Our starting design is a 64-residue minibinder that lays two helices across the strands of its target, a DUF3427 domain-containing protein from Micrococcaceae. Every structure and outcome we will see is a computational prediction, and none comes from an assay.

The target sequence: MVNGVVPFDPTNTTALLVTLEKSEKHFSPATMYKDYAISTDEFAWDSQSATTPESPTGQLFQHHEERGRRIVLFARQHRENALGPEPYMCLGTVKYISHEGSKPMHIRWSLDRPMPASMFQIAKIAS

The starting design: MDIYEVLSEKVSYVADRYSKKQFIEFLEKALEVYFETEDGELTEEQLEELNKIFDEFLKEVEEQ

Backbone model:
């Protein structure tokens, strides 16, 4: 099973594979809000914990558009449920907006295609 | 045909049944079809291409 950041350097592409919901029993409240939809076309996402804004990966995220790097987002609600692993939904290409922090970077991505309302209900911050 | 639905289905099938290396190899090829589409619509030819990629992948992993 694959989760996280998957680079395809020969085709100048990166896939982001995100599992949105994490059980509070196994994660802190802070980690439960790391990856979420801000709106139907804007998504908050944390980089891997080693990534800095100055690193090659961090620079690639920030400058991906001018470098021709295509970034595609896949999201699912849980890693698995009682019936087995949960499916990913392809949310399409995203573009870098901004970041805050380091190790990890807290990145905001815009979605080129707004996510379906059903996915937004899943991905937004739970009250 | 909606590429987002087809890609989601095939990516999910592979992600949950095969190794990380196998999934990465499939995803790279499938994404190239995705990037050939316009406005998320698969032509008949593009759908056939994606199905071939998927079928060839399944054949190759069964030989391992």
């Amino acid at each position: 099973m694959v989760n996280g950041v998957v680079p395809f350097d020969p085709t100048n592409t990166t896939a982001l594979l995100v599992t949105l919901e994490k059980s509070e029993k196994h994660f802190s409240p802070a980690t439960m809000y790391k990856d979420y939809a801000i709106s139907t076309d804007e998504f908050a996402w944390d980089s891997q914990s080693a990534t800095t804004p100055e690193s090659p990966t961090g620079q690639l995220f920030q400058h991906h558009e001018e470098r021709g790097r295509r970034i595609v987002l896949f999201a699912r609600q849980h890693r698995e449920n009682a019936l087995g692993p949960e499916p990913y939904m392809c949310l399409g290409t995203v573009k870098y907006i901004s970041h805050e922090g380091s190790k990890p970077m807290h990145i905001r991505w815009s979605l080129d295609r707004p996510m379906p309302a059903s996915m937004f209900q899943i991905a937004k911050i739970a009250s | 045909m909606d590429i987002y639905e087809v890609l989601s289905e095939k990516v999910s099938y592979v992600a949950d049944r095969y190794s990380k290396k196998q999934f990465i190899e499939f995803l790279e090829k499938a994404l190239e079809v995705y990037f050939e589409t316009e406005d998320g619509e698969l032509t008949e030819e593009q759908l056939e291409e994606l199905n071939k990629i998927f079928d060839e992948f399944l054949k190759e992993v069964e030989e391992q």

On the binder's first helix, Leu7 and Val11 rest on the target's Phe74, while Ser8 and Ser12 hydrogen-bond to the backbone of its Cys90 and Tyr88. On the second helix, Ile24, Leu27, Glu28 and Leu31 gather around the target's Phe8. At the margins, binder Asp16 and Glu32 form salt bridges with target Arg76 and Arg70, respectively. We compare each variant with the parent sequence, the best design so far.

## Variant 1: positions 15, 31 and 35

After A15G, L31S and F35L, the predicted affinity is much lower. In the parent, Ala15 touches the target's Tyr88, Leu31 covers its Phe8, Val72 and Phe74, and Phe35 lies beside its Arg70. The variant finds no convincing placement, so we have no new contacts to read. All three mutations remove nonpolar surface, a plausible cause.

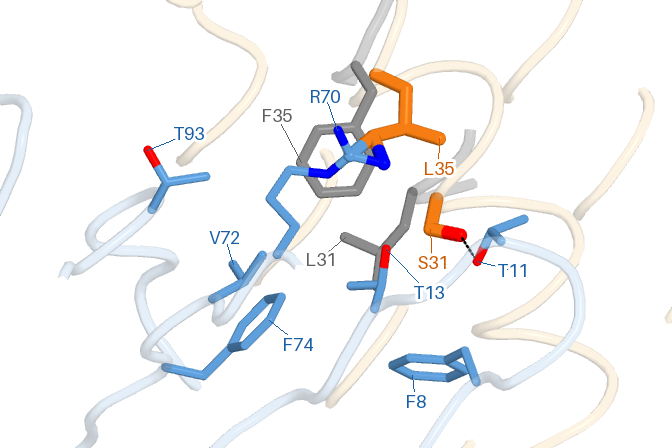
F35L and L31S near target Phe8, Arg70, Val72 and Phe74, with old side chains gray, new ones orange and target residues blue. Here and below, any dashes link polar atoms that lie close in one sampled model; the text follows the consensus of the predictions, so the two can differ.

## Variant 2: positions 23 and 31

For the F23Q and L31A variant, the interface is predicted to bind far worse. Phe23 sits against the target's Val2 and Leu17, whereas glutamine only grazes its Met1. Alanine at 31 keeps target Phe8 but falls short of Val72 and Phe74, probably leaving that greasy patch underfilled.

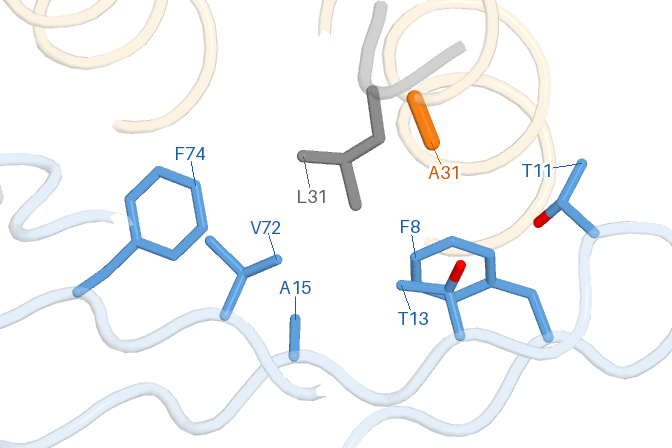
L31A with target Phe8, Val72 and Phe74.

## Variant 3: positions 28 and 31

With E28D and L31Y, predicted binding suffers badly. Both original side chains lean on the target's Phe8, and the variant cannot be placed reliably. Aspartate is shorter than glutamate and less comfortable in a helix, while tyrosine may be too bulky for the space leucine occupies.

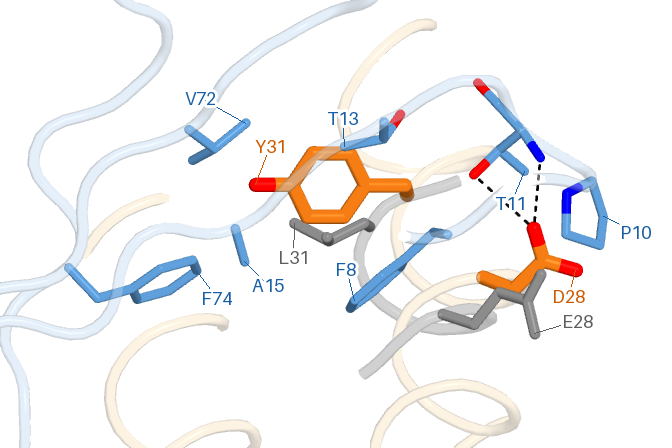
L31Y and E28D around target Phe8, Val72 and Phe74.

## Variant 4: positions 23 and 35

After F23L and F35M, the computed affinity is about the same, and we keep the parent. Leu23 only brushes the target's Leu17. Met35 gives up target Thr13, Val72 and Thr93, but stays against Arg70 and hydrogen-bonds to it through the backbone. Binder Glu32 loses its salt bridge, while binder Leu27 gains target Leu17. These two sites seem to allow some hydrophobic substitution.

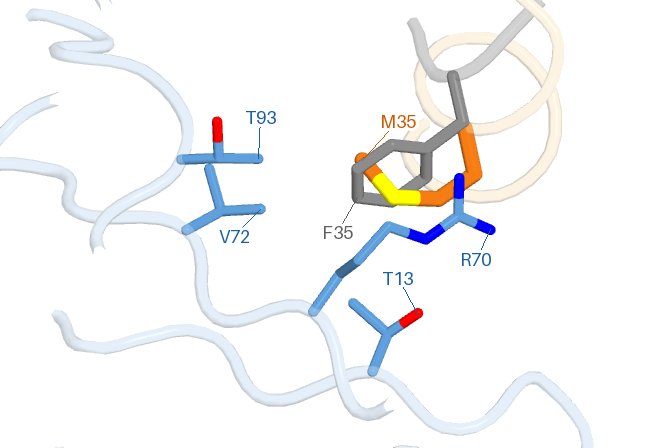
F35M beside target Thr13, Arg70, Val72 and Thr93.

## Variant 5: positions 24 and 28

The I24F and E28W variant is predicted to bind worse. Ile24 touches the target's Val6 and Phe8, but phenylalanine keeps only Val6. Tryptophan at 28 meets target Phe8, as glutamate does. Across the interface, binder Leu7 and Ala15 lose their original partners, suggesting that the larger rings shift the fit.

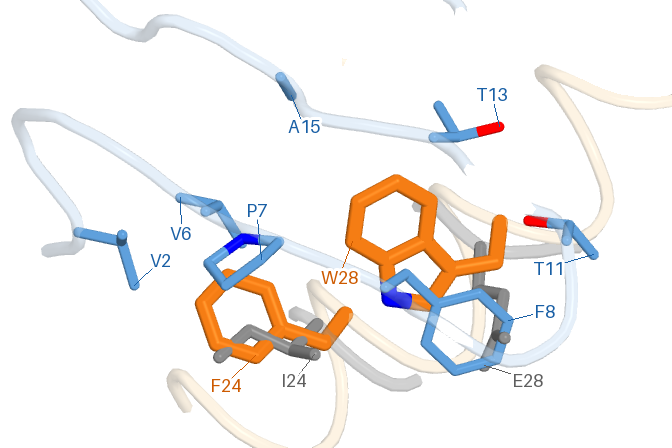
E28W and I24F near target Val6 and Phe8.

## Variant 6: positions 15 and 27

As for A15G and L27I, modelled binding falls sharply. Glycine loses alanine's contact with the target's Tyr88, while isoleucine touches its Phe8 and Phe74 just as leucine does. That small change hardly explains so large a drop. Glycine's flexibility and isoleucine's branching near the backbone may also unsettle the helices.

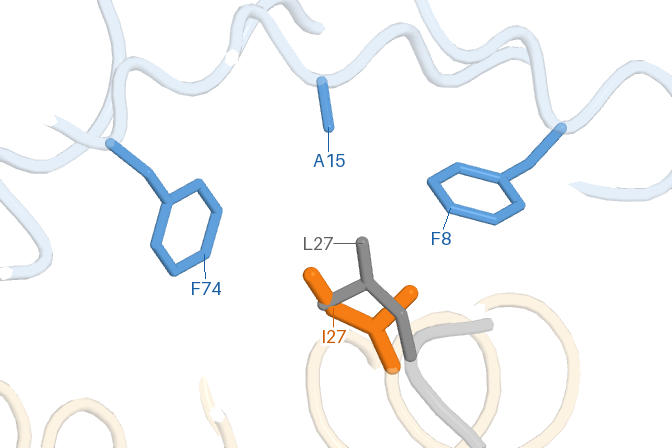
L27I between target Phe8 and Phe74.

## Variant 7: positions 34 and 35

After Y34F and F35Y, the predicted affinity is higher. Without its hydroxyl, position 34 loses a hydrogen bond to the backbone of target Thr93 and rests on Gly92. The new hydroxyl at 35 can serve that neighborhood instead: Tyr35 hydrogen-bonds to target Thr93 and stays on Arg70, though it leaves Thr13 and Val72. Binder Asp2 also gains a salt bridge with target Arg113. We cannot divide the credit, and both mutations enter the parent sequence.

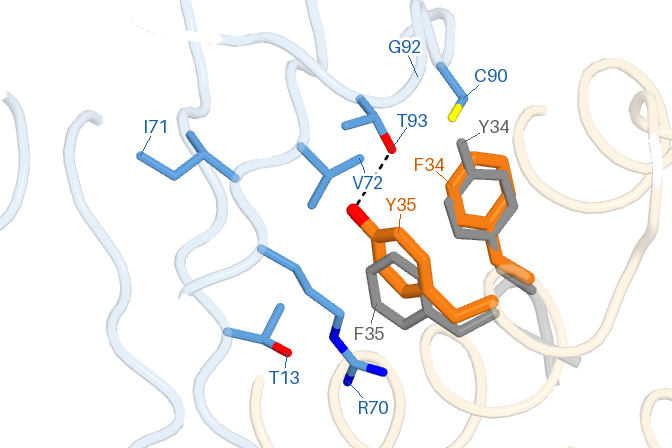
F35Y and Y34F near target Arg70, Gly92 and Thr93.

## Variant 8: positions 24, 35 and 39

For the I24N, Y35F and D39N variant, the interface is predicted to bind better. Asn24 keeps isoleucine's contacts with the target's Val6 and Phe8, but loses Val2. The restored Phe35 trades the hydrogen bond for renewed packing on target Thr13 and Val72, so that bond appears dispensable. Position 39, in a loop, has no lasting target contact either way. All three mutations carry forward.

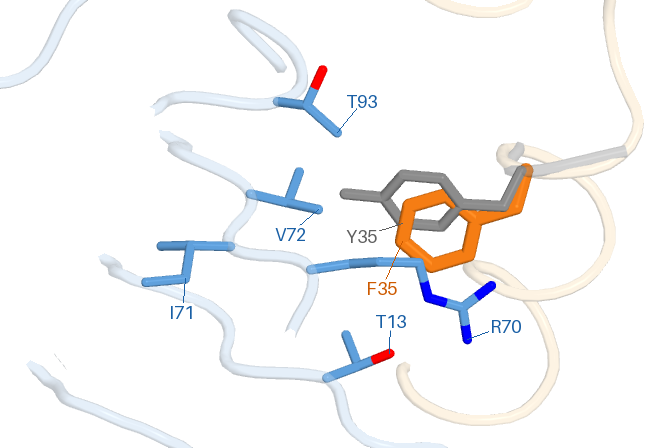
Y35F among target Thr13, Arg70, Val72 and Thr93.

## Variant 9: positions 16 and 38

With D16A and E38K, predicted binding improves. Alanine stays against the target's Pro85 but gives up aspartate's salt bridge to Arg76, and loop position 38 stays clear of the target before and after. The contacts do not explain the gain. Alanine's preference for helices may help, as may the binder's reduced negative charge. This becomes the parent sequence.

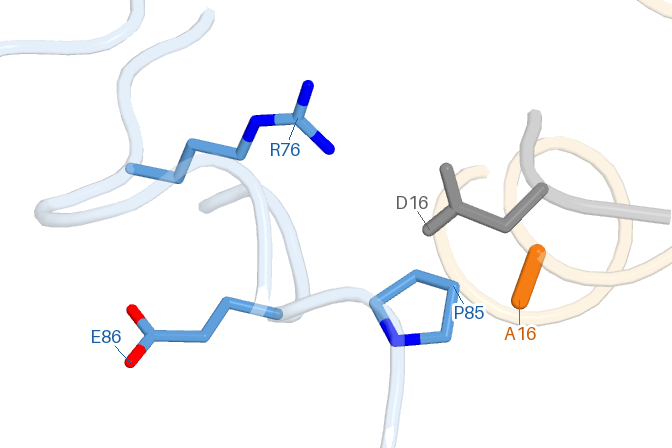
D16A beside target Arg76 and Pro85.

## Variant 10: positions 27 and 28

After L27K and E28N, the expected affinity is far lower. Lysine keeps the target's Phe74 and exchanges its Phe8 for its Ala15, bringing a charge into nonpolar surroundings, which is probably costly. Asn28 still touches target Phe8 but lacks the hydrogen bond to Thr11 that Glu28 makes in this parent. Binder Glu32 also loses its salt bridge.

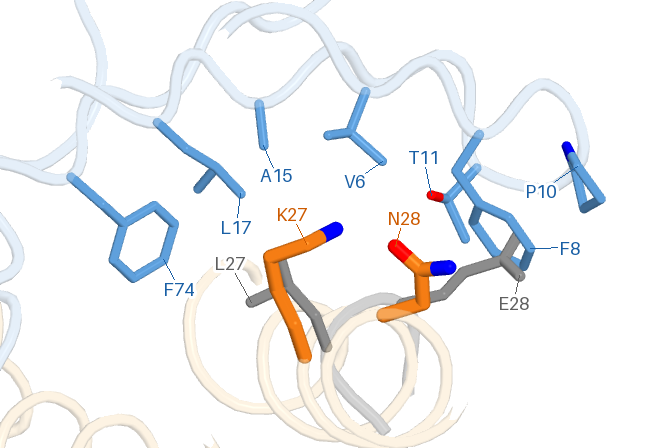
L27K and E28N near target Phe8, Thr11, Ala15 and Phe74.

## Variant 11: positions 2, 23 and 34

The D2Y, F23L and F34W variant is predicted to bind much worse. Asp2 skims the target's Arg113, whereas tyrosine finds no stable partner, and leucine at 23 loosens the contact with target Leu17. Trp34 presses on target Val72, Cys90 and Gly92, which phenylalanine only grazes, yet binder Leu31 loses target Phe74. Since F23L was tolerated in another setting, we might suspect that tryptophan pushes the helix out of place.

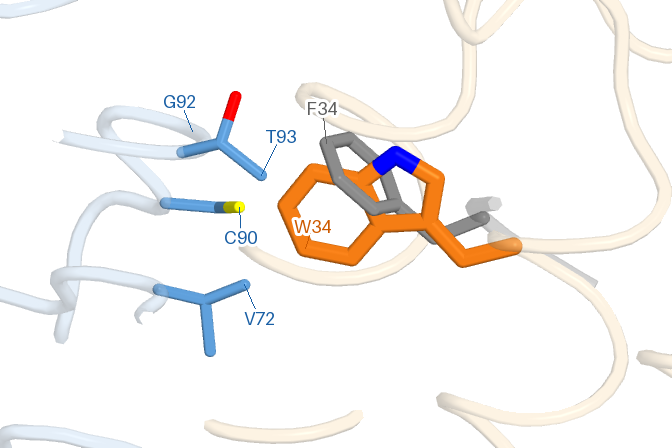
F34W against target Val72, Cys90 and Gly92.

## Variant 12: positions 4 and 24

As for Y4K and N24S, computed binding suffers. Tyr4 lies against the target's Cys90 and Arg113. Lysine retains only Cys90, perhaps because it is repelled by the arginine that an aromatic ring can rest on. Serine at 24 scarcely reaches target Val6 and Phe8, both of which asparagine packs against.

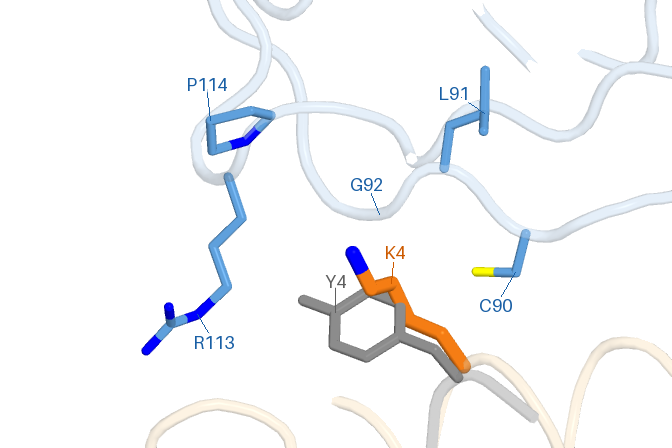
Y4K near target Cys90 and Arg113.

## Variant 13: positions 12 and 31

After S12E and L31I, the predicted affinity is lower. Glutamate keeps the target's Pro87 but loses serine's hydrogen bond to the Tyr88 backbone, and binder Ala15 and Ala16 lose their contacts too. Ile31 holds target Phe74 but trades Val72 for Phe8 and Thr13. A short hydrogen-bond donor may be what lets the first helix sit so close.

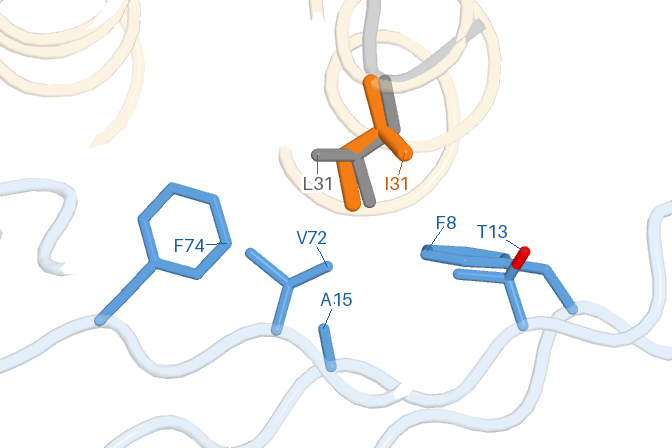
L31I among target Phe8, Thr13, Val72 and Phe74.

## Variant 14: positions 16 and 32

For the A16I and E32A variant, the modelled interface binds worse. Isoleucine touches the target's Pro85, just as alanine does. Ala32, however, loses both glutamate's packing on target Thr11 and its salt bridge to Arg70. That is the more visible explanation, although the two mutations are not separated.

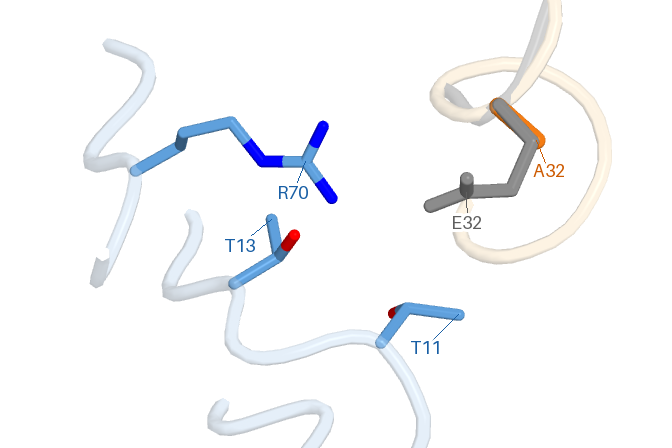
E32A near target Thr11 and Arg70.

## Variant 15: positions 15 and 27

With A15F and L27M, predicted binding weakens. Both keep their partners: the target's Tyr88 for position 15, and its Phe8 and Phe74 for position 27. But binder Leu7 loses target Phe74, so the added bulk at 15 may be nudging the first helix aside.

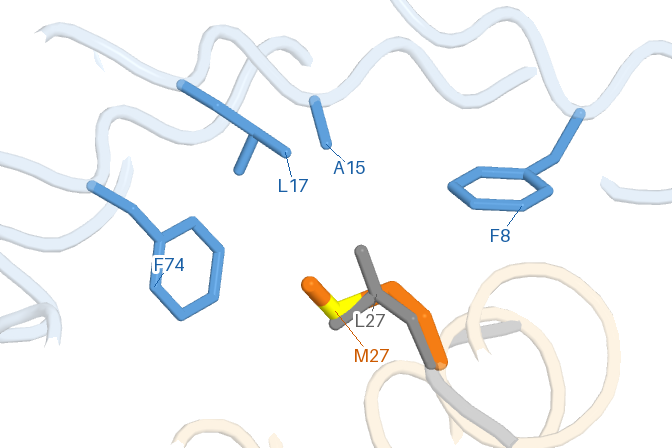
L27M between target Phe8 and Phe74.

## Variant 16: positions 4, 15 and 27

After Y4M, A15S and L27E, the computed affinity is much lower, and no trustworthy binding arrangement emerges. The mutations remove a ring from beside the target's Arg113, add a hydroxyl where alanine meets its Tyr88, and put an acid where leucine meets its Phe8 and Phe74. Burying that charge would probably be especially expensive.

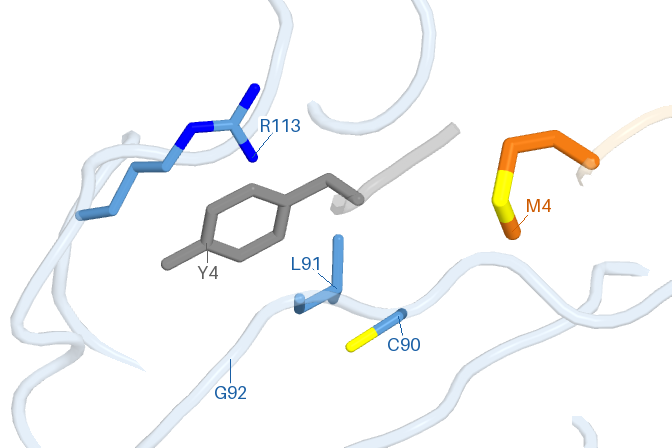
Y4M near target Cys90 and Arg113, with the variant laid onto the earlier design's pose.

## Variant 17: positions 2, 16 and 27

The D2L, A16G and L27Y variant is predicted to bind far worse, and its position on the target is uncertain. Asp2 has only a glancing contact with target Arg113 to lose. Glycine removes the methyl group facing target Pro85 and may loosen the helix, while tyrosine may crowd leucine's place between target Phe8 and Phe74.

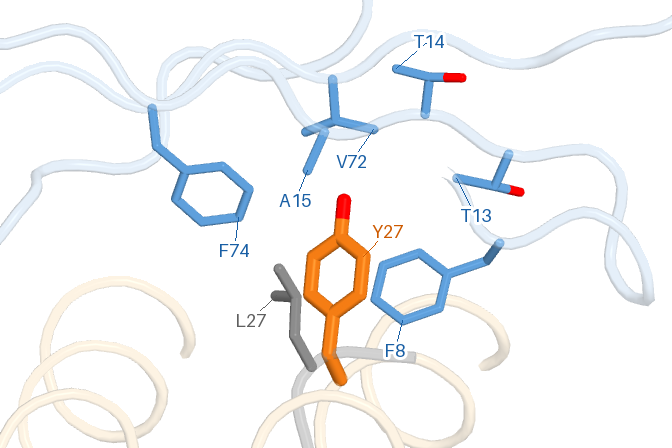
L27Y near target Phe8 and Phe74.

## What this target wants

The best design is variant 9, which carries D16A, I24N, Y34F, E38K and D39N and is predicted to bind far better than the start, with a confidently modelled interface.

Its sequence: MDIYEVLSEKVSYVAARYSKKQFNEFLEKALEVFFETKNGELTEEQLEELNKIFDEFLKEVEEQ

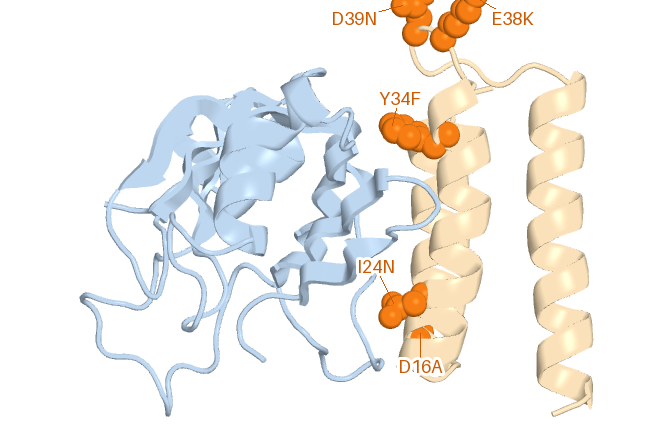
The whole final complex, with the target pale blue, the binder pale orange and side chains that differ from the start as orange spheres.

Because the mutations come in groups, our lessons about single positions are inferences. The predictions favor a closely fitted hydrophobic center over the target's Phe8, Val72 and Phe74, supplied by binder Leu7, Val11, Leu27 and Leu31. Every variant that replaces Leu27 or Leu31 fares worse, even with another nonpolar side chain.

On the binder's first helix, they favor Tyr4 against target Arg113, serines at 8 and 12 to hydrogen-bond with the target backbone, and small alanines at 15 and 16. On the second, they favor a hydrophobic residue at 23, asparagine at 24, phenylalanines at 34 and 35, and glutamates at 28 and 32 to reach target Thr11 and Arg70. The salt bridge to target Arg76 appears expendable. What they argue against is charge or empty space in the center, glycine in the first helix, and bulkier side chains where the fit is already close.